Side-chain swaps in a minibinder against a YjbQ family protein

The target was a YjbQ family protein from the TACK group.

Target sequence: MKVHSASFAFDTEGEFGIVEITGRVEEAVKDSGVGEGIAVVFAGHATGVIVLNEFDYALLEDLKAFMERLAPESPGYNHPVNADAHLRSMLFTPSRVIPVHDGRLGLGTWQSLYWVEAERRPRRRRVEVTVIGEPVSADKR

Starting binder: GSVDLSSEEIQALAERLARIIRSTPDPFLPGEELQERQRRMNERLAEALEKLARGDEEAAARELREAFREGAELAKAYQELPQ

Backbone model:
Amino acid sequence: MKVHSASFAFDTEGEFGIVEITGRVEEAVKDSGVGEGIAVVFAGHATGVIVLNEFDYALLEDLKAFMERLAPESPGYNHPVNADAHLRSMLFTPSRVIPVHDGRLGLGTWQSLYWVEAERRPRRRRVEVTVIGEPVSADKR
Amino acid sequence: GSVDLSSEEIQALAERLARIIRSTPDPFLPGEELQERQRRMNERLAEALEKLARGDEEAAARELREAFREGAELAKAYQELPQ
Repeated sequence: MKVHSASFAFDTEGEFGIVEITGRVEEAVKDSGVGEGIAVVFAGHATGVIVLNEFDYALLEDLKAFMERLAPESPGYNHPVNADAHLRSMLFTPSRVIPVHDGRLGLGTWQSLYWVEAERRPRRRRVEVTVIGEPVSADKR
Repeated sequence: GSVDLSSEEIQALAERLARIIRSTPDPFLPGEELQERQRRMNERLAEALEKLARGDEEAAARELREAFREGAELAKAYQELPQ
């Protein structure tokens, strides 16, 4: 049983900036030497949003419109600053739990991991990846 | 990489991971059976990590390995999902 932790950072443009992170998470899984296990992908931000879905620019435009309709900018929120971003994070969540199988993320063919910036301003964001599981078989190395 | 963690560090990490998993909502997946299997795997992982957080390493390891096997089955099923 082994545990491997990694993290990476990136800048977002704000206003629903999108950052594809599948490759960075796959790299952490590869570096872990775990063959069978799980990867926990987590943003320790109060307004973090990590999506596991198809990475398609037309779909992403629909996602932006959807998030704006669900939690629009408004002076009427009780939380005084960036309430819309907090609500978006609550609905779409800052974490994913993904199987690791055969030394790789167990994603569907059409699934990707990406960050969606819920804040309306640029941010520096950090994602943590923790991989726990059984080591890759020596015969396969 | 493979930095040796103390028992206290492992227990703290296990507690943190269990909290993260329990706060991660069930994913939307096509079909009730696949969605339920994913939910059960996550619950089993969290329970095993809570045992690890209490220092029950042998029971936690057995339960984690079972959850990992379930995850492998899910990973295979996910490869067959349509667009």

All structures and outcomes described here were predicted by computation, and none was measured in an experiment.

The first mutant was G1T/P25S/G71M. In the starting binder, the terminal Gly1 grazed target His4, loop residue Pro25 rested on target Thr93, and Gly71 in helix 3 just reached target Pro99. Predicted binding was reduced. Thr1 and Ser25 made only light contacts. Met71 lay against target Ile38 and Pro99, while binder Met41 lost Pro99 and binder Ala75 and Lys76 lost target His101. The methionine may have crowded its neighbours, but the swaps were not tested separately.

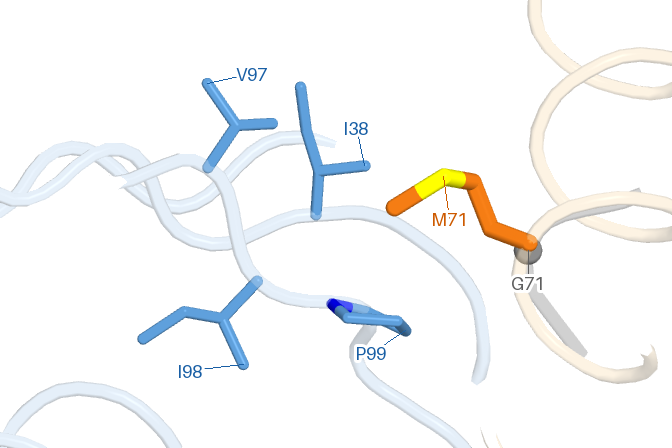
G71M near target Ile38, Val97 and Pro99, with the old side chain gray, the new one orange and target residues blue. In every panel, a dashed line is a polar contact in that particular model; the text follows the consensus of the predictions, so the two can differ.

F68M, also made from the starting design, replaced a helix 3 ring that covered target Met1, Glu36, Gly37, Ile38, Ile132 and Gly133. The mutant was predicted to bind more tightly and became the current lead. Met68 touched target Glu36, Gly37 and Glu134. In helix 2, binder Gln38 gained a hydrogen bond to the backbone of target Val97, and binder Met41 and Asn42 met target Ile38 and Val97, respectively, although helix 1 lost some packing. The flexible side chain may have let helix 2 settle closer.

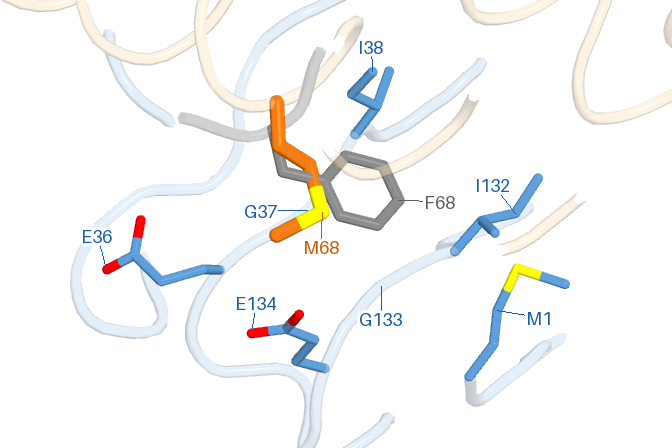
F68M beside target Glu36, Gly37, Ile38 and Glu134.

P82Q changed a proline in the binder's C-terminal tail that brushed target Trp110. The result was a large predicted loss. Gln82 lay against Trp110, but binder Gln83 lost that tryptophan along with its hydrogen bond and packing with target Glu54. Proline's restricted backbone may have held the tail in position.

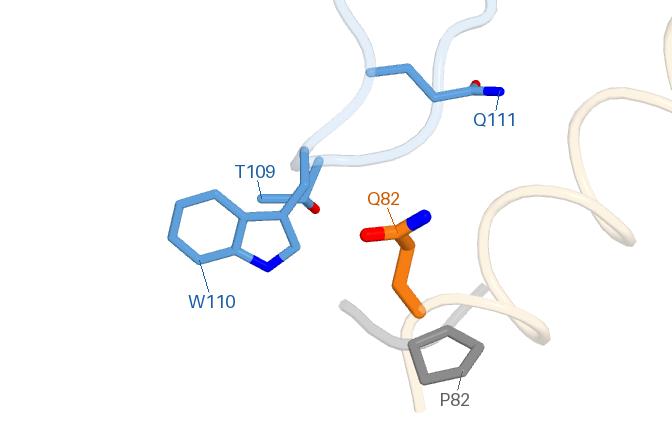
P82Q beside target Thr109, Trp110 and Gln111.

L45G removed a helix 2 side chain that sat against target Ile38. Predicted binding was reduced. Gly45 scarcely reached Ile38, and helix 3 lost some contacts while binder Ile21 and Thr24 gained others. The likely costs were lost hydrophobic packing and glycine's tendency to loosen a helix.

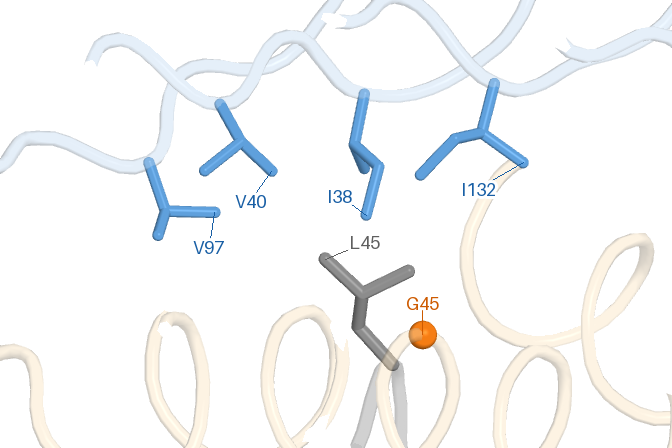
L45G facing target Ile38, Val40, Val97 and Ile132.

P25T/N42I/L52V altered the loop proline at the edge of target Thr93, plus helix 2 residues Asn42 and Leu52, which met target Val97 and Met1, respectively. This mutant was predicted to bind more weakly. The new side chains kept those partners, and the binder's N-terminus gained backbone hydrogen bonds, but binder Gln38 lost its bond to Val97. Two beta-branched residues may have suited helix 2 poorly, though no single swap could be blamed.

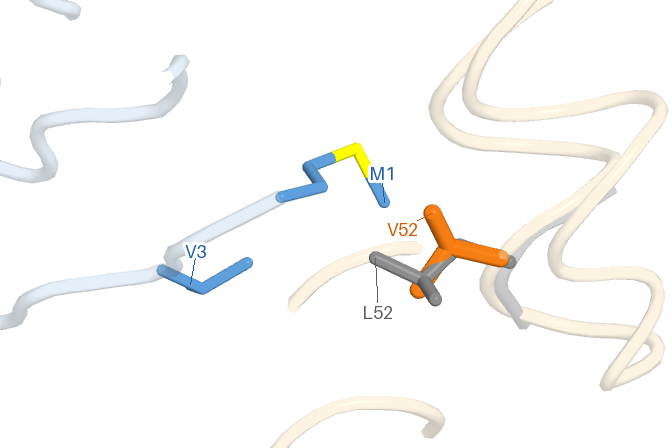
L52V near target Met1 and Val3.

L45E put a carboxylate in place of the helix 2 leucine lying on target Ile38. Predicted binding was greatly reduced. The binder could not be placed reliably, so there were no new contacts to interpret. Burying a charge against this hydrophobic surface was probably too costly.

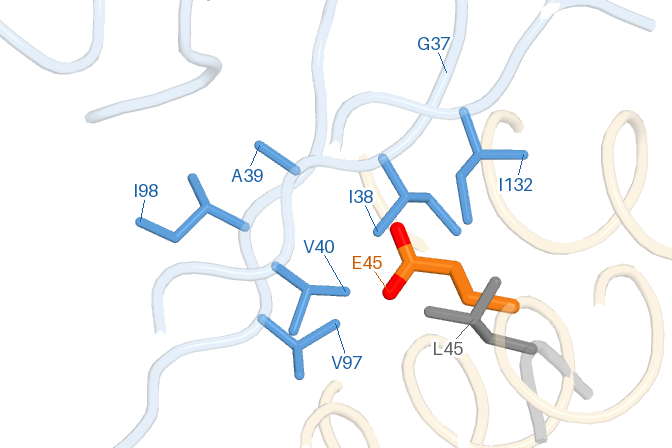
L45E laid onto the current lead's pose, near target Ile38, Val40, Val97 and Ile132.

T24S took a methyl group from a loop residue that hydrogen-bonded to target Ser95. Predicted binding was essentially unchanged, and the swap was not kept. Ser24 made the same bond, suggesting that the hydroxyl mattered more than the methyl.

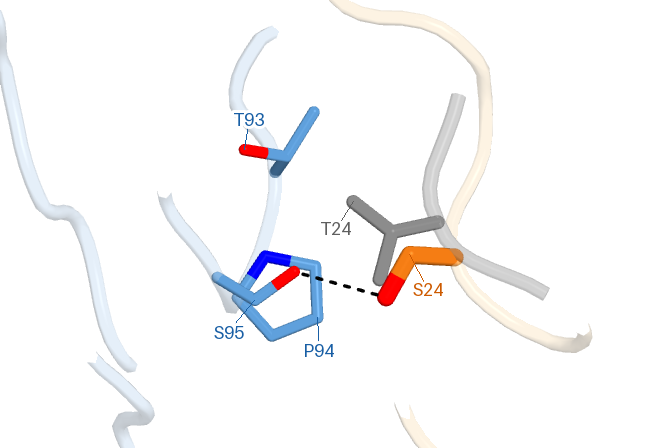
T24S beside target Thr93, Pro94 and Ser95.

In V3S/M41F/M68F, Val3 of the N-terminal strand had skimmed target His4 and Ser5, Met41 of helix 2 had covered target Ile38, Val97 and Pro99, and Met68 had met target Glu36, Gly37 and Glu134. The combination gave a predicted loss. Ser3 had no lasting partner, Phe68 spread to target Met1, Ile38 and Gly133, and Phe41 missed Val97, as did binder Gln38 and Asn42. The two rigid rings together may have eased helix 2 away from Val97.

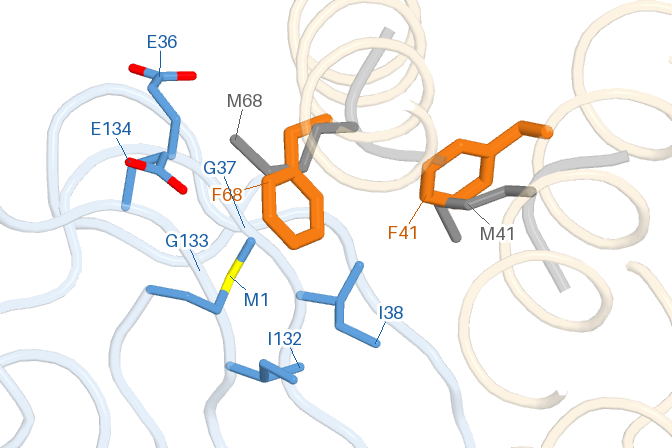
M68F and M41F with target Met1, Glu36, Gly37, Ile38 and Gly133.

L49F enlarged a helix 2 residue resting on target Ile132. It was predicted to bind far more weakly. Phe49 still met Ile132, and binder Leu52 lost target Met1, with some packing gained elsewhere. The ring may have been too bulky, but these modest changes did not explain so large an effect.

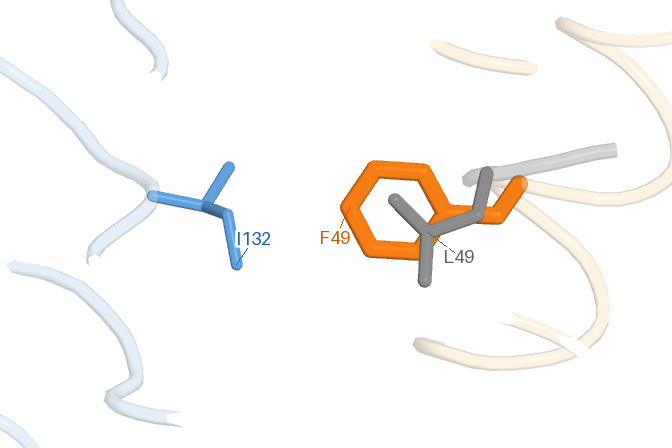
L49F against target Ile132.

L45S placed a small polar residue where the helix 2 leucine met target Ile38. Predicted binding was reduced. Ser45 only grazed target Ile38 and Val97, and binder Ala75 lost target Pro99. Taken with glycine and glutamate, serine suggested that this position needed leucine's nonpolar bulk.

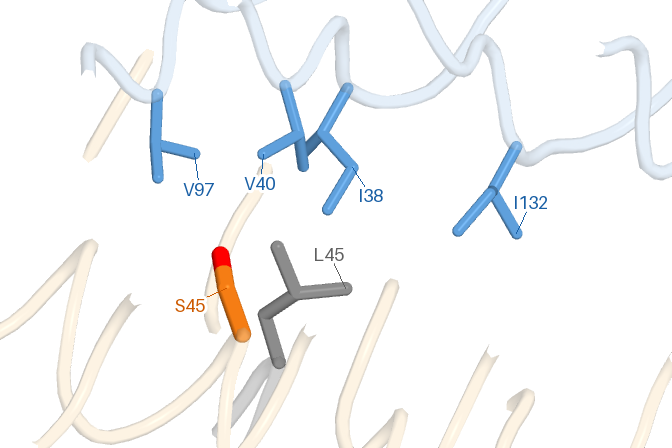
L45S facing target Ile38, Val40, Val97 and Ile132.

L13Q changed a helix 1 leucine that, in the current lead, lightly touched target Val3, Ser5 and Thr130. Predicted binding was improved, making F68M/L13Q the current lead. Gln13 had no persistent contact with the target, but binder Gly1 and Val3 formed backbone hydrogen bonds with target Ser7 and Ser5, and binder Ser2 bonded to target His4. Replacing a loosely packed leucine may have helped the N-terminus pair with the target's strand.

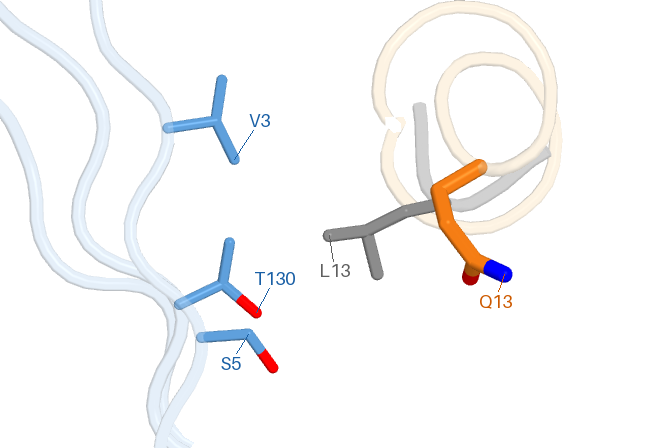
L13Q near target Val3, Ser5 and Thr130.

I21V/M68F/A75V came next. Ile21 in helix 1 had lain on target Val40 and Val97. In helix 3, Met68 had touched target Glu36, Gly37, Gly133 and Glu134, and Ala75 had touched target His101 and Gly106. The mutant gave a predicted gain, and all three swaps entered the current lead. Val21 kept only Val97, Phe68 added target Ile38 and Ile132, and Val75 added target Pro99, while binder Leu45, Leu49 and Leu64 drew back from Ile132. Broader hydrophobic coverage by helix 3 was a plausible cause, but no swap was isolated, and phenylalanine at 68 had fared worse in other backgrounds.

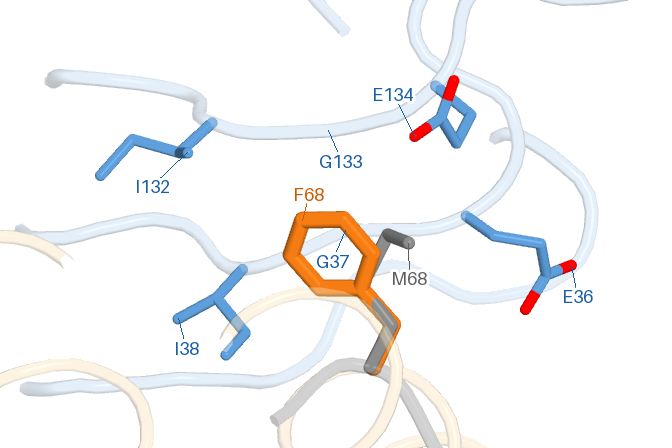
M68F among target Glu36, Gly37, Ile38, Ile132, Gly133 and Glu134.

G1L added a side chain to the binder's first residue, whose backbone bonded to that of target Ser7. Predicted binding stayed about the same, and Gly1 was retained. Leu1 made the same bond, which required no particular side chain, although binder Ser2 lost some packing.

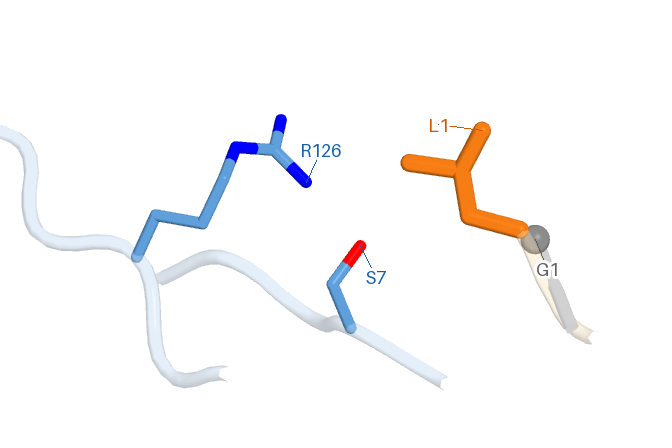
G1L near target Ser7 and Arg126.

L17E/A67I/K76E changed Leu17 in helix 1, which sat on target Thr130, and Ala67 and Lys76 in helix 3, which brushed target Ile38 and His101, respectively. It was predicted to bind more weakly. Glu17 and Glu76 hydrogen-bonded to Thr130 and His101, and Ile67 remained peripheral. However, binder Gln38 lost its bond to target Val97, and binder Met41 lost target Val97 and Pro99. The new polar contacts apparently did not make up for the looser helix 2.

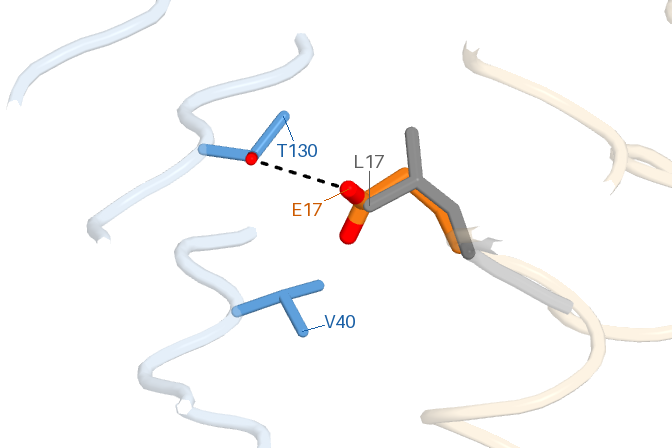
L17E beside target Val40 and Thr130.

L5P replaced a loop leucine that lay against target Val3 and Ser5 and shared a backbone hydrogen bond with that valine. A predicted loss followed. Pro5 held no stable contact, and binder Gly1 and Ser2 lost their bonds to target Ser7 and His4. Proline lacks an amide hydrogen and fits poorly into paired strands, which probably released the N-terminus.

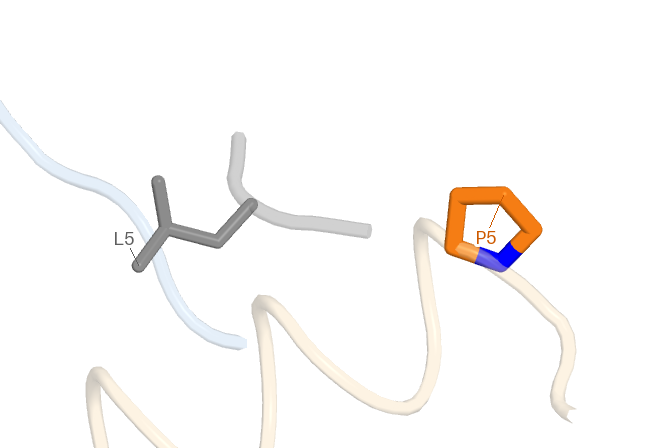
L5P with the old binder laid onto the new pose and no target residue close enough to draw.

In I10R/T24S/V75A, Ile10 of helix 1 had rested on target Val3, loop residue Thr24 had bonded to target Ser95 and lain along Ser95 to Val97, and Val75 of helix 3 had met target Pro99, His101 and Gly106. Predicted binding was reduced. Arg10 found no regular partner, Ser24 kept only the hydrogen bond, Ala75 lost His101, and the N-terminal pairing loosened. Lost nonpolar packing likely outweighed polar contacts gained elsewhere. T24S alone had been neutral in an earlier lead, pointing tentatively to the other two swaps.

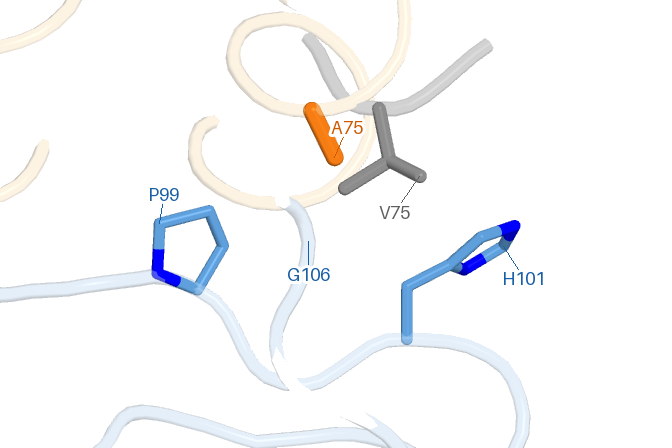
V75A near target Pro99, His101 and Gly106.

Y78A removed a helix 3 ring lying on target Leu107 and Gly108. Predicted binding was about unchanged, and Tyr78 stayed. Ala78 only skimmed target Gly108 and Thr109, but binder Gln79 gained hydrogen bonds to target Leu107 and Thr109, and binder Gln83 to target Glu54. These may have offset the missing ring.

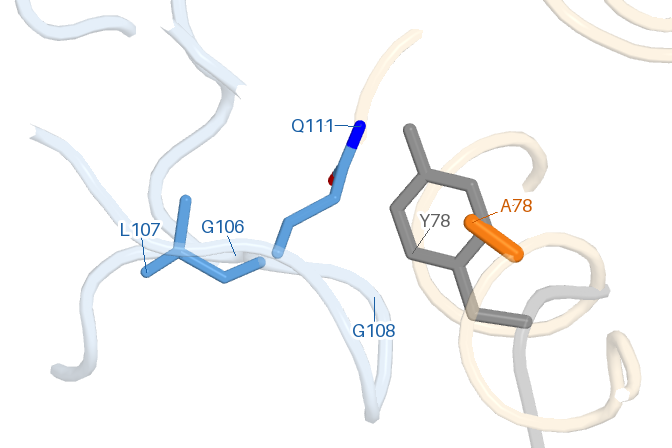
Y78A beside target Gly106, Leu107, Gly108 and Gln111.

L45Y/L49Y/F68K replaced helix 2 residues Leu45, on target Ile38, and Leu49, at the fringe of target Ile132, along with the helix 3 ring spanning target Glu36 to Ile38 and Ile132 to Glu134. The predicted loss was large. Both tyrosines reached Ile132 and nearby residues, and Lys68 formed a salt bridge with Glu134, but the binder shifted and its N-terminus lost backbone bonds to target Ser5 and Ser7. Oversized side chains on helix 2 may have forced the shift, consistent with L49F, though the lysine could also have contributed.

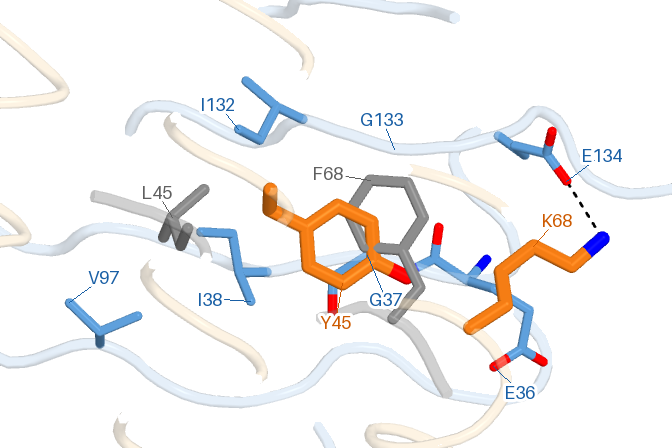
F68K and L45Y with target Glu36, Ile38, Ile132 and Glu134.

V3S changed the binder strand residue whose backbone paired with target Ser5. Predicted binding was effectively unchanged, and the current lead stood. Ser3 kept the pairing, suggesting that this position worked mainly through its backbone.

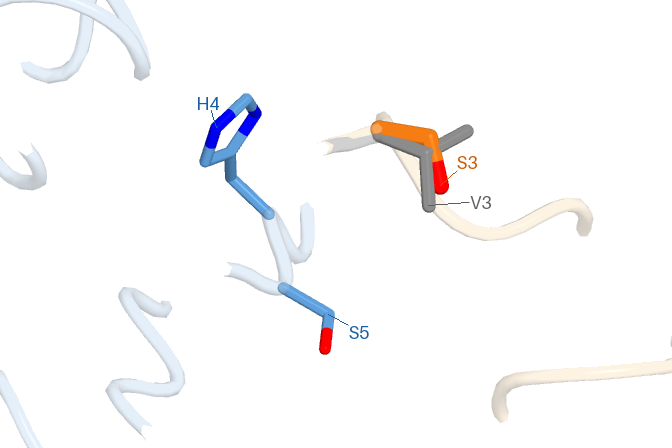
V3S beside target His4 and Ser5.

The best design carried L13Q/I21V/A75V, with position 68 back at its original phenylalanine. It was predicted to bind far more tightly than the starting binder, and its interface was modelled with confidence.

Final binder: GSVDLSSEEIQAQAERLARIVRSTPDPFLPGEELQERQRRMNERLAEALEKLARGDEEAAARELREAFREGAELVKAYQELPQ

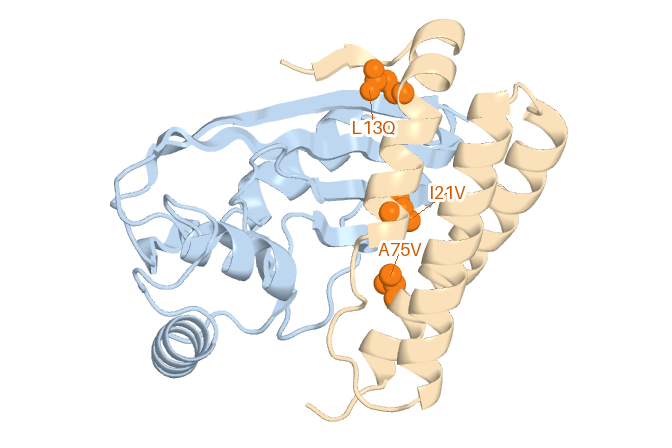
The final complex, with the target pale blue, the binder pale orange and the side chains that differ from the start as orange spheres.

The predictions favored a binder that covered the target's hydrophobic surface at Ile38, Val97, Pro99 and Ile132 with well-fitted nonpolar side chains. Binder Leu45 was the clearest case, since every replacement fared worse, and leucine was also preferred to an aromatic ring at 49. Binder Val21, Met41 and Val75 extended the coverage, and position 68 suited phenylalanine or methionine, depending on the other residues. Binder Ile10, Leu17 and Ile20 added packing against target Val3, Thr130 and Phe42, respectively.

Around this patch, the favored design paired its N-terminal backbone with target Val3, Ser5 and Ser7, an arrangement apparently helped by glutamine at binder position 13. It also had a hydroxyl at 24 for target Ser95, Gln38 for the backbone of target Val97, and Arg16 for target Glu128, although binder positions 16 and 38 were never varied. Binder positions 1, 3 and 78 tolerated the single swaps tried. The predictions disfavored a charged or very small residue at 45, aromatic bulk along helix 2, proline at 5 and, in the lead where it was tested, glutamine in place of Pro82. New hydrogen bonds and salt bridges did not rescue mutants that disturbed the central packing or the strand pairing.